The target is a carrier domain-containing protein from Paenibacillus, possibly a single domain of it: MNTSRRDMVWKSMKRILAGCGAEESVLTEESCIGDPELELSSVRFIHAMVELENAFDVELDVRNIWNGDRRPLSELLNYIEAALQEAGS

The starting binder is a nanobody of 120 residues: QVQLVESGGGLVQAGGSLRLSCAASGFTGPIDQMNWFRRAPGKEREFVAAINWSDGDTFYTDSVQGRFTISRDHAKNTVSLQMNSLRPEDTAVYYCAAFVSRDGSILKYWGQGTRVTVSA

Structure prediction before any mutation:
Amino acid sequence: MNTSRRDMVWKSMKRILAGCGAEESVLTEESCIGDPELELSSVRFIHAMVELENAFDVELDVRNIWNGDRRPLSELLNYIEAALQEAGS
Amino acid sequence: QVQLVESGGGLVQAGGSLRLSCAASGFTGPIDQMNWFRRAPGKEREFVAAINWSDGDTFYTDSVQGRFTISRDHAKNTVSLQMNSLRPEDTAVYYCAAFVSRDGSILKYWGQGTRVTVSA
Repeated sequence: MNTSRRDMVWKSMKRILAGCGAEESVLTEESCIGDPELELSSVRFIHAMVELENAFDVELDVRNIWNGDRRPLSELLNYIEAALQEAGS
Repeated sequence: QVQLVESGGGLVQAGGSLRLSCAASGFTGPIDQMNWFRRAPGKEREFVAAINWSDGDTFYTDSVQGRFTISRDHAKNTVSLQMNSLRPEDTAVYYCAAFVSRDGSILKYWGQGTRVTVSA
């Protein structure tokens, strides 16, 4: 099987964001936190971050993620992958 | 020390109402958000409702939208959940949670829970 850890993390990330109101069909790794189509108000953002931290047993730096910069979901995905690799060490 | 104390649970017939309350104490800085979660017998804990502490914006799981209302009281440092049109599937232990952003991390605090039983 060619399924990677990145693919598994991405699938889980999409599911969590969709549960917070994001439209799953428009989510790509290039989608940016803060884009209007994600519809992540502050209350939904904090809930999504808590769910992601719980799902992957990681700590996210929410200041760097939410600071209003257009940052693609690939950066969050890279961060989670790196955190999972470090926890596995 | 930080405490979250839930109250207001009990036994109620389907179609009835309950109001849950959660008193927060011992926090040294501002709370960013408070949530209600619930755990039904034999199931995993699930999200119910959230409220942003400063701006009052709310978010609900689909199954309670339109029936439950989360609210906050800054003066009393409490969050409440008004539960109307209760159904047997709302039976669960309800937990209050508080989230505090500090140094980029989200600190998470949980109450002990209050039981809600909705009879047919």

Residues are numbered sequentially along each chain. The site combines a helical face of the target, running from Ser42 to Glu53, with a loop from Glu59 to Val62 and the helix that follows. The binder's CDR2 loop sits around target Ser41, Ser42 and Val43, while CDR3 covers Ile46, Val50 and Val62. Binder Gln33 in CDR1 meets target Val43 and Ile46, and framework Phe47 rests against target His47.

Every structure and binding outcome here is computed, and none is measured. Each step compares one substitution with the running best, initially the starting binder.

## Step 1: p.Ser101Gly

Binder Ser101 in CDR3 only grazes target Val62. In which direction does p.Ser101Gly shift affinity?

Result: Downward; predicted affinity drops. The variant cannot be placed reliably on the target. So faint a contact explains little, though glycine may make the loop floppier as well as removing the side chain.

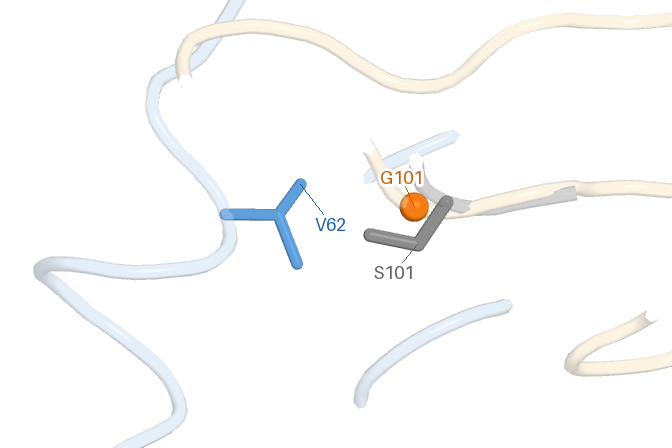
Close-up of p.Ser101Gly near target Val62, with the old side chain in gray, the new one in orange and target residues in blue. Only one of the repeated predictions is pictured each time, with dashes for its possible hydrogen bonds; only those that persist from model to model count as bonds in the text.

## Step 2: p.Phe99Trp

Binder Phe99 in CDR3 lies against target Ile46 and Val50. What is your call on p.Phe99Trp: keep, cut or indifferent?

Result: Cut; modelled binding worsens sharply. No dependable binding geometry emerges. Tryptophan remains aromatic, but its double ring may be too large for the space over these nonpolar residues.

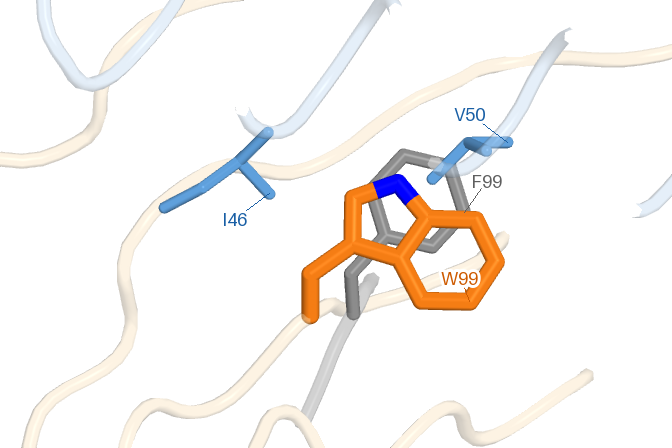
Close-up of p.Phe99Trp with target Ile46 and Val50.

## Step 3: p.Asp57Trp

Binder Asp57 in CDR2 hydrogen-bonds to target Ser41 and touches Val43. What happens to affinity when p.Asp57Trp is introduced?

Result: Predicted affinity falls steeply. The new contacts are uncertain, but a bulky ring probably fits poorly where a short carboxylate accepts a hydrogen bond.

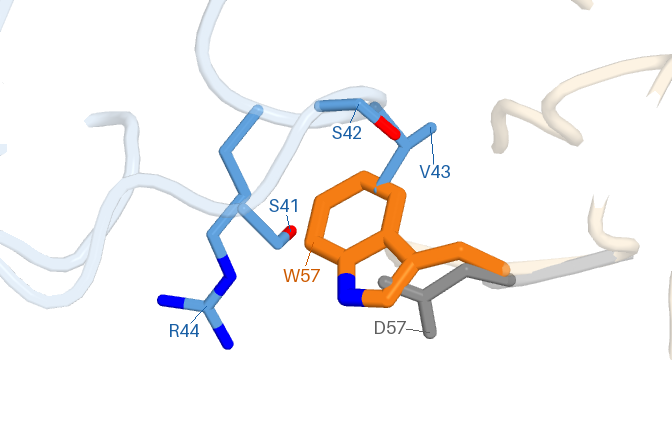
The p.Asp57Trp variant laid onto the earlier pose, with target Ser41 through Arg44.

## Step 4: p.Phe99Leu

Leucine replaces the binder ring that covers target Ile46 and Val50. Would you keep the p.Phe99Leu variant or drop it?

Result: Drop it; computed binding suffers. Its placement is unresolved. Leucine is hydrophobic too, so the loss suggests that the reach or flat shape of phenylalanine matters.

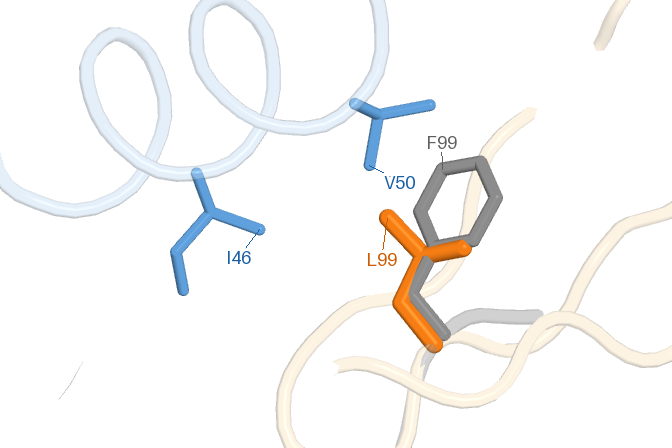
Close-up of p.Phe99Leu with target Ile46 and Val50.

## Step 5: p.Asn35Tyr

Binder Asn35 in CDR1 makes only glancing contact with target His47. Is binding with p.Asn35Tyr tighter, looser or the same?

Result: Looser, by prediction. There is no trustworthy structure to inspect, but a large phenol ring here could crowd the target helix.

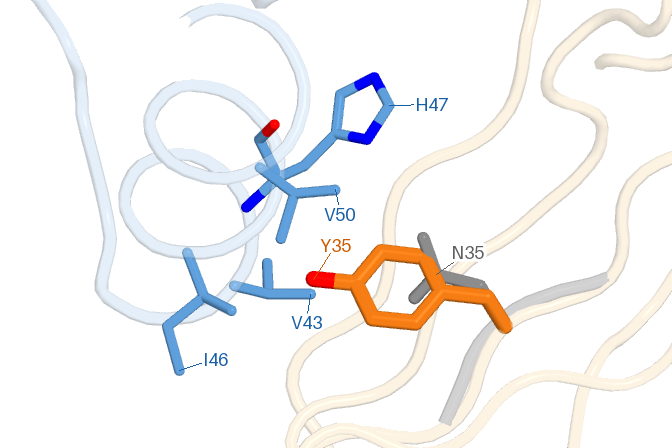
The p.Asn35Tyr variant laid onto the earlier pose, with target Val43, Ile46, His47 and Val50.

## Step 6: p.Lys108Glu

Binder Lys108 in CDR3 leans on target Val50 and forms a salt bridge with Glu53. What is the effect of p.Lys108Glu on binding?

Result: Negative, as computed. The arrangement of the complex is unclear. Reversing the charge probably turns attraction to target Glu53 into repulsion.

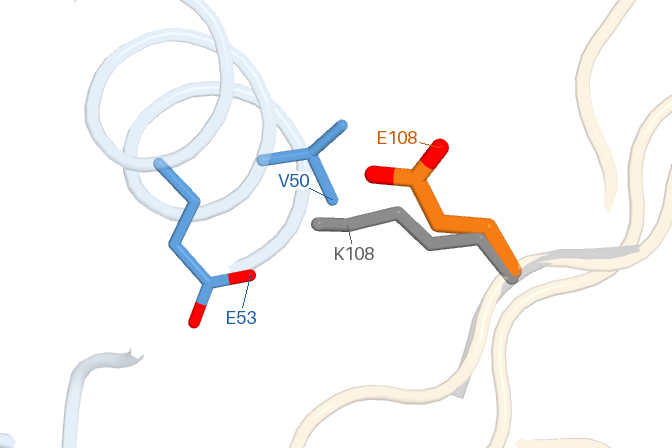
The p.Lys108Glu variant laid onto the earlier pose, with target Val50 and Glu53.

## Step 7: p.Lys108Arg

Arginine replaces the same binder lysine beside target Val50 and Glu53. Which way does p.Lys108Arg move affinity?

Result: Downward; affinity is expected to drop. No reliable contacts can be assigned. Positive charge alone seems insufficient, perhaps because arginine's longer, broader side chain cannot suit both target residues at once.

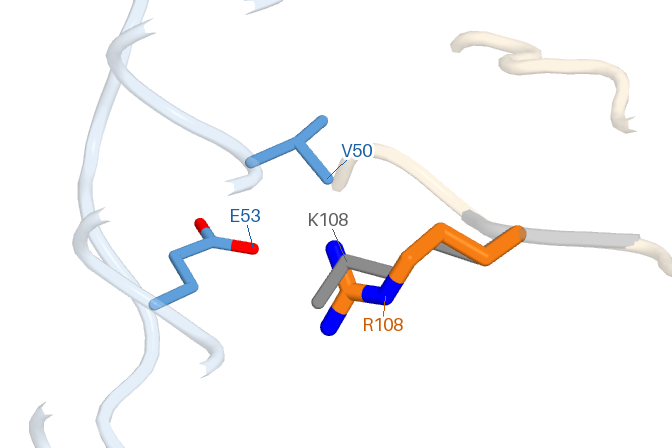
The p.Lys108Arg variant laid onto the earlier pose, with target Val50 and Glu53.

## Step 8: p.Phe59Val

Binder Phe59 in CDR2 sits among target Cys20, Val43, Arg44 and His47. How would you call p.Phe59Val: keep, cut or indifferent?

Result: Cut; predicted binding is far worse. The variant has no well-defined position on the target. Valine is probably too short to span the surface that the ring covers.

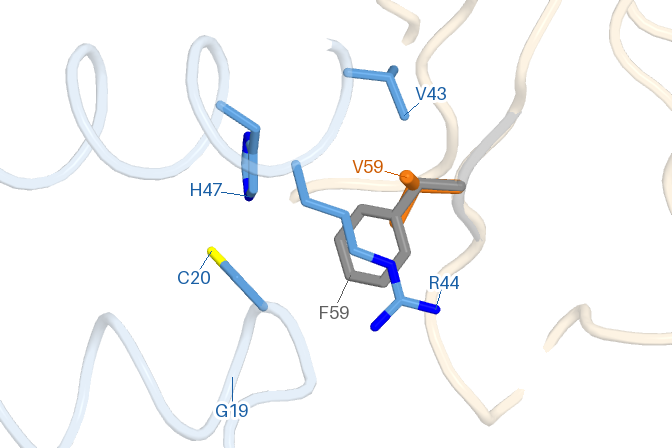
The p.Phe59Val variant laid onto the earlier pose, with target Gly19, Cys20, Val43, Arg44 and His47.

## Step 9: p.Asp57Ser

Serine replaces the binder aspartate that bonds to target Ser41 and touches Val43. What does p.Asp57Ser do to affinity?

Result: Modelled affinity falls. The geometry remains uncertain. Serine can form hydrogen bonds, but it may lack the reach or negative charge that suits aspartate to the start of this helix.

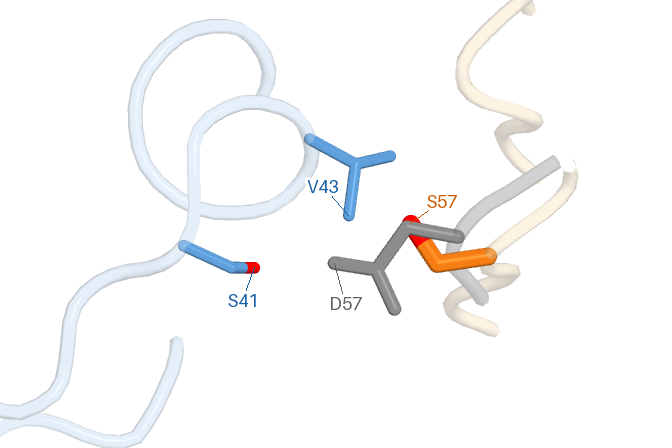
Close-up of p.Asp57Ser with target Ser41 and Val43.

## Step 10: p.Asn52Ile

Binder Asn52 in CDR2 hydrogen-bonds to target Ser42 and contacts Val43. Would you keep p.Asn52Ile or drop it?

Result: Drop it; binding is predicted to suffer. No convincing complex emerges. A branched, nonpolar side chain may sit badly beside the target's serine hydroxyl.

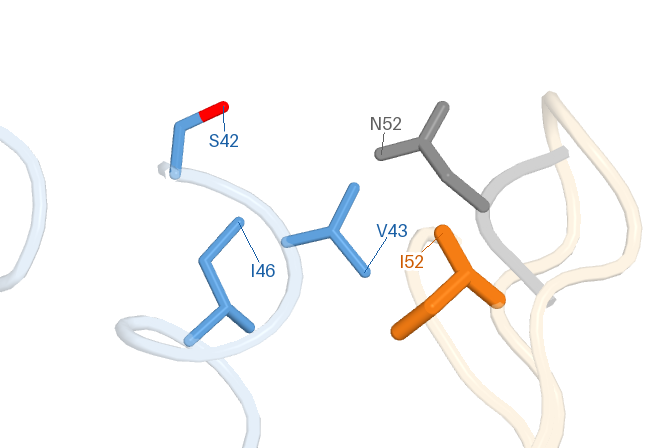
Close-up of p.Asn52Ile with target Ser42, Val43 and Ile46.

## Step 11: p.Phe99Met

Methionine takes the place of binder Phe99 over target Ile46 and Val50. What is your verdict on p.Phe99Met: tighter, looser or the same?

Result: Looser, as modelled, with the new contacts unresolved. Together with tryptophan and leucine, this suggests that the patch prefers phenylalanine's particular size and shape.

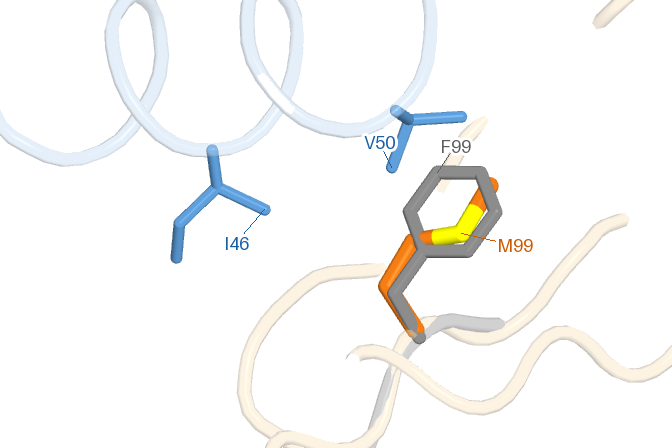
Close-up of p.Phe99Met with target Ile46 and Val50.

## Step 12: p.Asn52Tyr

Tyrosine replaces the binder asparagine that bonds to target Ser42 and touches Val43. How does p.Asn52Tyr affect binding?

Result: Negatively, and the predicted loss is large. The binder cannot be positioned with confidence. As with isoleucine, a bulkier, less polar side chain may fit this spot poorly. The starting binder remains the running best.

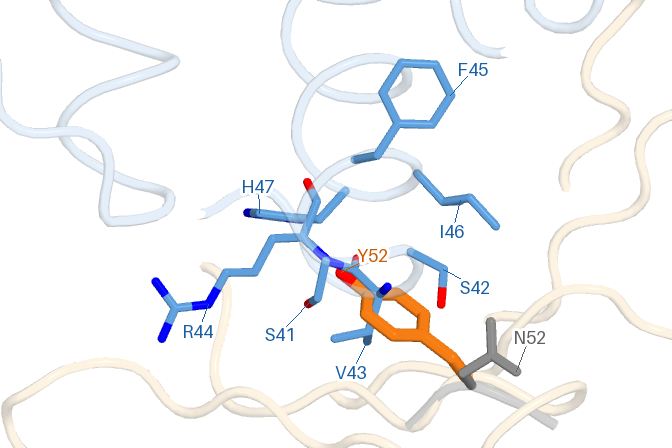
The p.Asn52Tyr variant laid onto the earlier pose, with target Ser41 through His47.

## Step 13: p.Ser105Arg

Binder Ser105 in CDR3 just brushes target Glu59 and Leu60. In which direction does p.Ser105Arg shift affinity?

Result: Upward; predicted affinity rises. Arg105 forms a salt bridge with target Glu59, and the gain plausibly comes from a long, positive side chain reaching an acid that serine hardly engages. This variant becomes the running best, and p.Ser105Arg is carried forward.

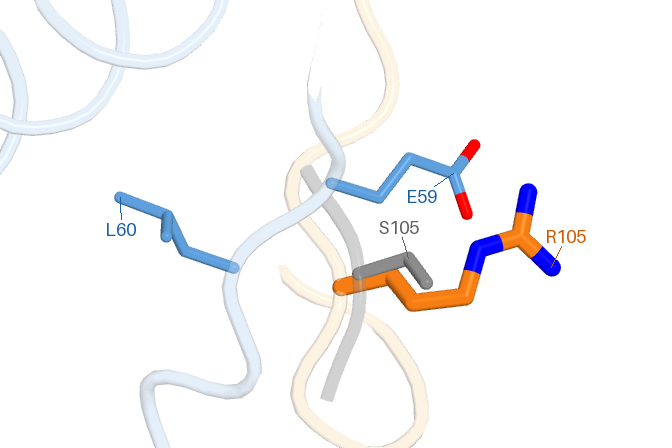
Close-up of p.Ser105Arg with target Glu59 and Leu60.

## Step 14: p.Asn52Tyr

With Arg105 in place, binder Asn52 still bonds to target Ser42 and touches Val43. Would you keep or drop p.Asn52Tyr on this background?

Result: Drop it; computed binding suffers. Tyr52 lies against target Ser42, Val43 and Ile46 without the hydrogen bond. The added surface apparently does not make up for replacing a compact polar residue.

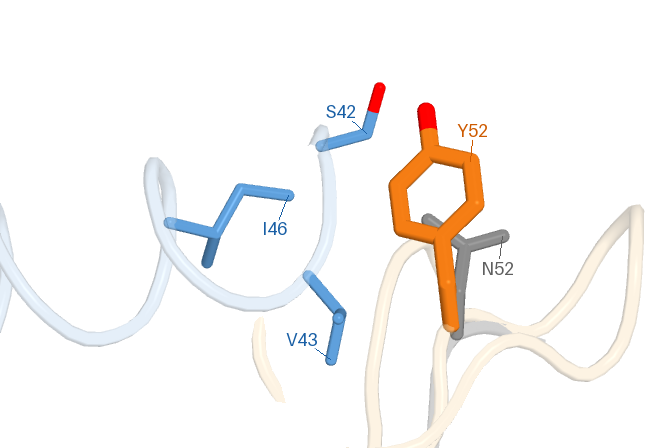
Close-up of p.Asn52Tyr with target Ser42, Val43 and Ile46.

## Step 15: p.Gly104Gln

Binder Gly104 in CDR3 shares a backbone-to-backbone hydrogen bond with target Val62. What happens to affinity with p.Gly104Gln?

Result: Predicted affinity falls. Gln104 touches target Asp61, and binder Ile106 gains contact with target Glu53. However, the bond to Val62 disappears, as does the backbone hydrogen bond from binder Asp103 to target Arg63. Glycine probably permits a loop shape that brings the two chains close.

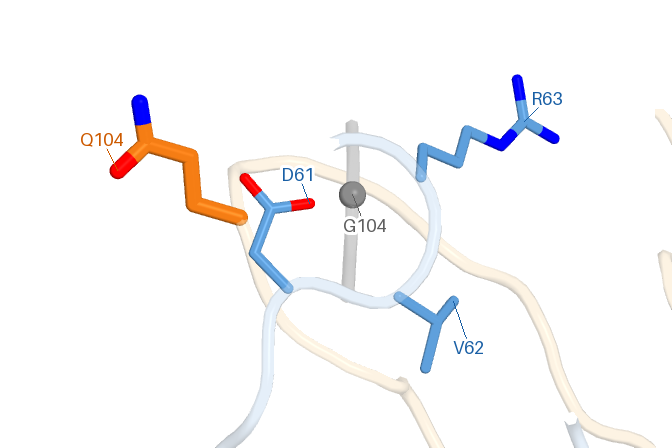
Close-up of p.Gly104Gln with target Asp61, Val62 and Arg63.

## Step 16: p.Lys108Gly

Binder Lys108 still contacts target Val50 and pairs with Glu53. Is p.Lys108Gly a variant to keep or to drop?

Result: Drop it; modelled binding suffers badly. Its docking is uncertain. Glycine can supply neither the charge nor the nonpolar stem of lysine, and may also loosen the loop.

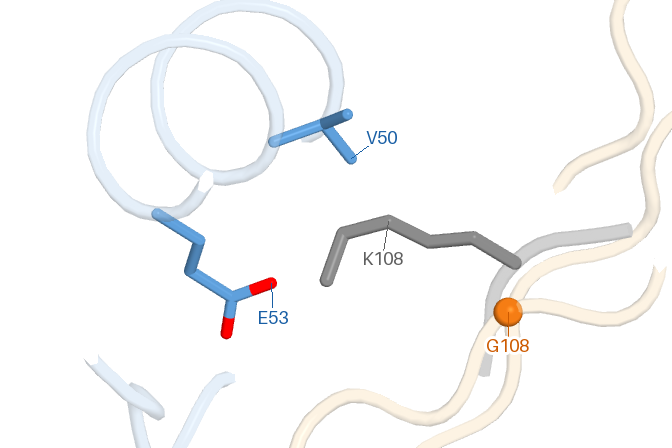
Close-up of p.Lys108Gly with target Val50 and Glu53.

## Step 17: p.Ile106Met

Binder Ile106 in CDR3 rests against target Met49, Val50 and Val62. Does p.Ile106Met make binding tighter, looser or the same?

Result: Much looser, by prediction. Of those partners, Met106 retains only Val62. The binder also loses hydrogen bonds from Asn35 to target His47 and from Gly104 to target Val62, along with Lys108's contact with target Val50. Isoleucine's branched shape may seat the loop in a way that flexible methionine cannot.

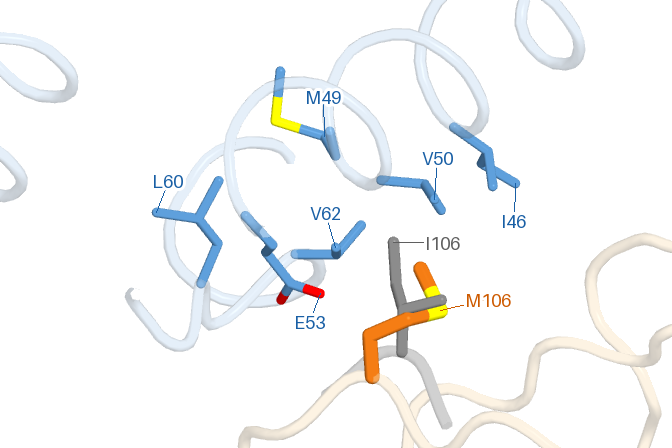
Close-up of p.Ile106Met with target Ile46, Met49, Val50, Glu53, Leu60 and Val62.

## Step 18: p.Ser101Ile

Binder Ser101 still makes only marginal contact with target Val62. What is the effect of p.Ser101Ile on binding?

Result: Positive, as predicted. Ile101 nestles against target Ile46, Val62 and Trp66. Binder Gln33, Asn35 and Asn52 lose their hydrogen bonds to the target's Val43 backbone, His47 and Ser42, respectively. Covering the hydrophobic patch appears to outweigh those losses, which also fits the poorer showing of glycine here. This variant becomes the running best.

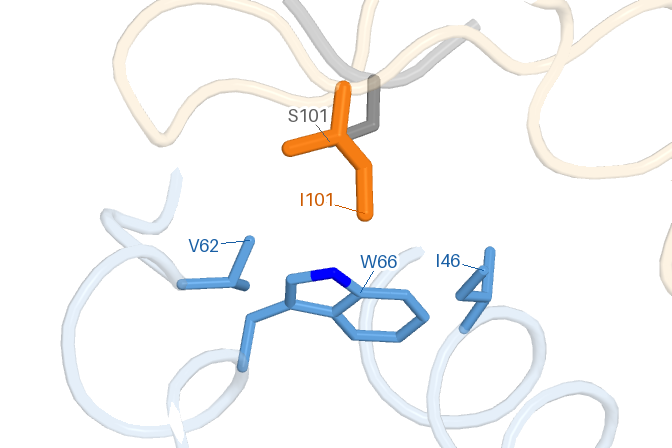
Close-up of p.Ser101Ile with target Ile46, Val62 and Trp66.

## The design and its target

The best design overall carries p.Ser101Ile and p.Ser105Arg: QVQLVESGGGLVQAGGSLRLSCAASGFTGPIDQMNWFRRAPGKEREFVAAINWSDGDTFYTDSVQGRFTISRDHAKNTVSLQMNSLRPEDTAVYYCAAFVIRDGRILKYWGQGTRVTVSA

Its predicted binding is far better than that of the starting binder, and its interface is modelled with moderate confidence. The salt bridge from binder Arg105 to target Glu59 is not among the main contacts of this final model, so that explanation remains tentative.

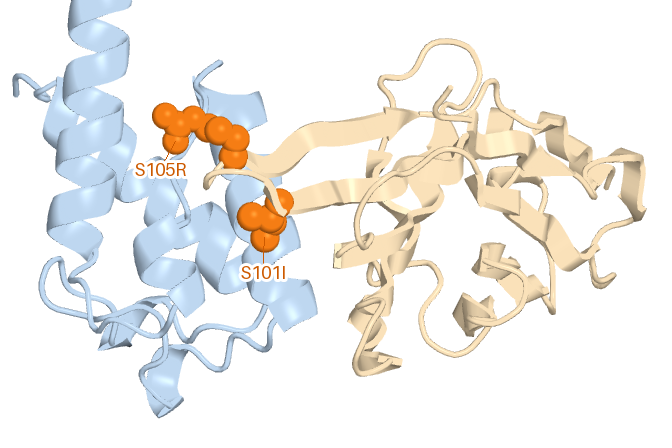
The whole final complex, with the target in pale blue, the binder in pale orange and the side chains that differ from the start as orange spheres.

The predictions favor a binder with closely fitted hydrophobic side chains at its center. Phe59 spans target Cys20, Val43, Arg44 and His47, and Phe99 covers target Ile46 and Val50. Branched isoleucines complete the surface, with Ile101 against target Ile46, Val62 and Trp66, and Ile106 against target Val50 and Val62.

Around this center, they favor binder Asp57 for its bond to target Ser41, Gly104 for backbone pairing with target Val62, Lys108 opposite target Glu53, and arginine at 105. Compact asparagines are preferred to the replacements tried at binder positions 35 and 52, even though their hydrogen bonds appear dispensable.

The predictions argue against treating similar residues as interchangeable: tryptophan, leucine or methionine at binder position 99, methionine at 106 and arginine at 108 all fare worse. They also disfavor added bulk at 35, 52, 57 and 104, smaller residues at 57, 59, 101 and 108, and a negative charge facing target Glu53.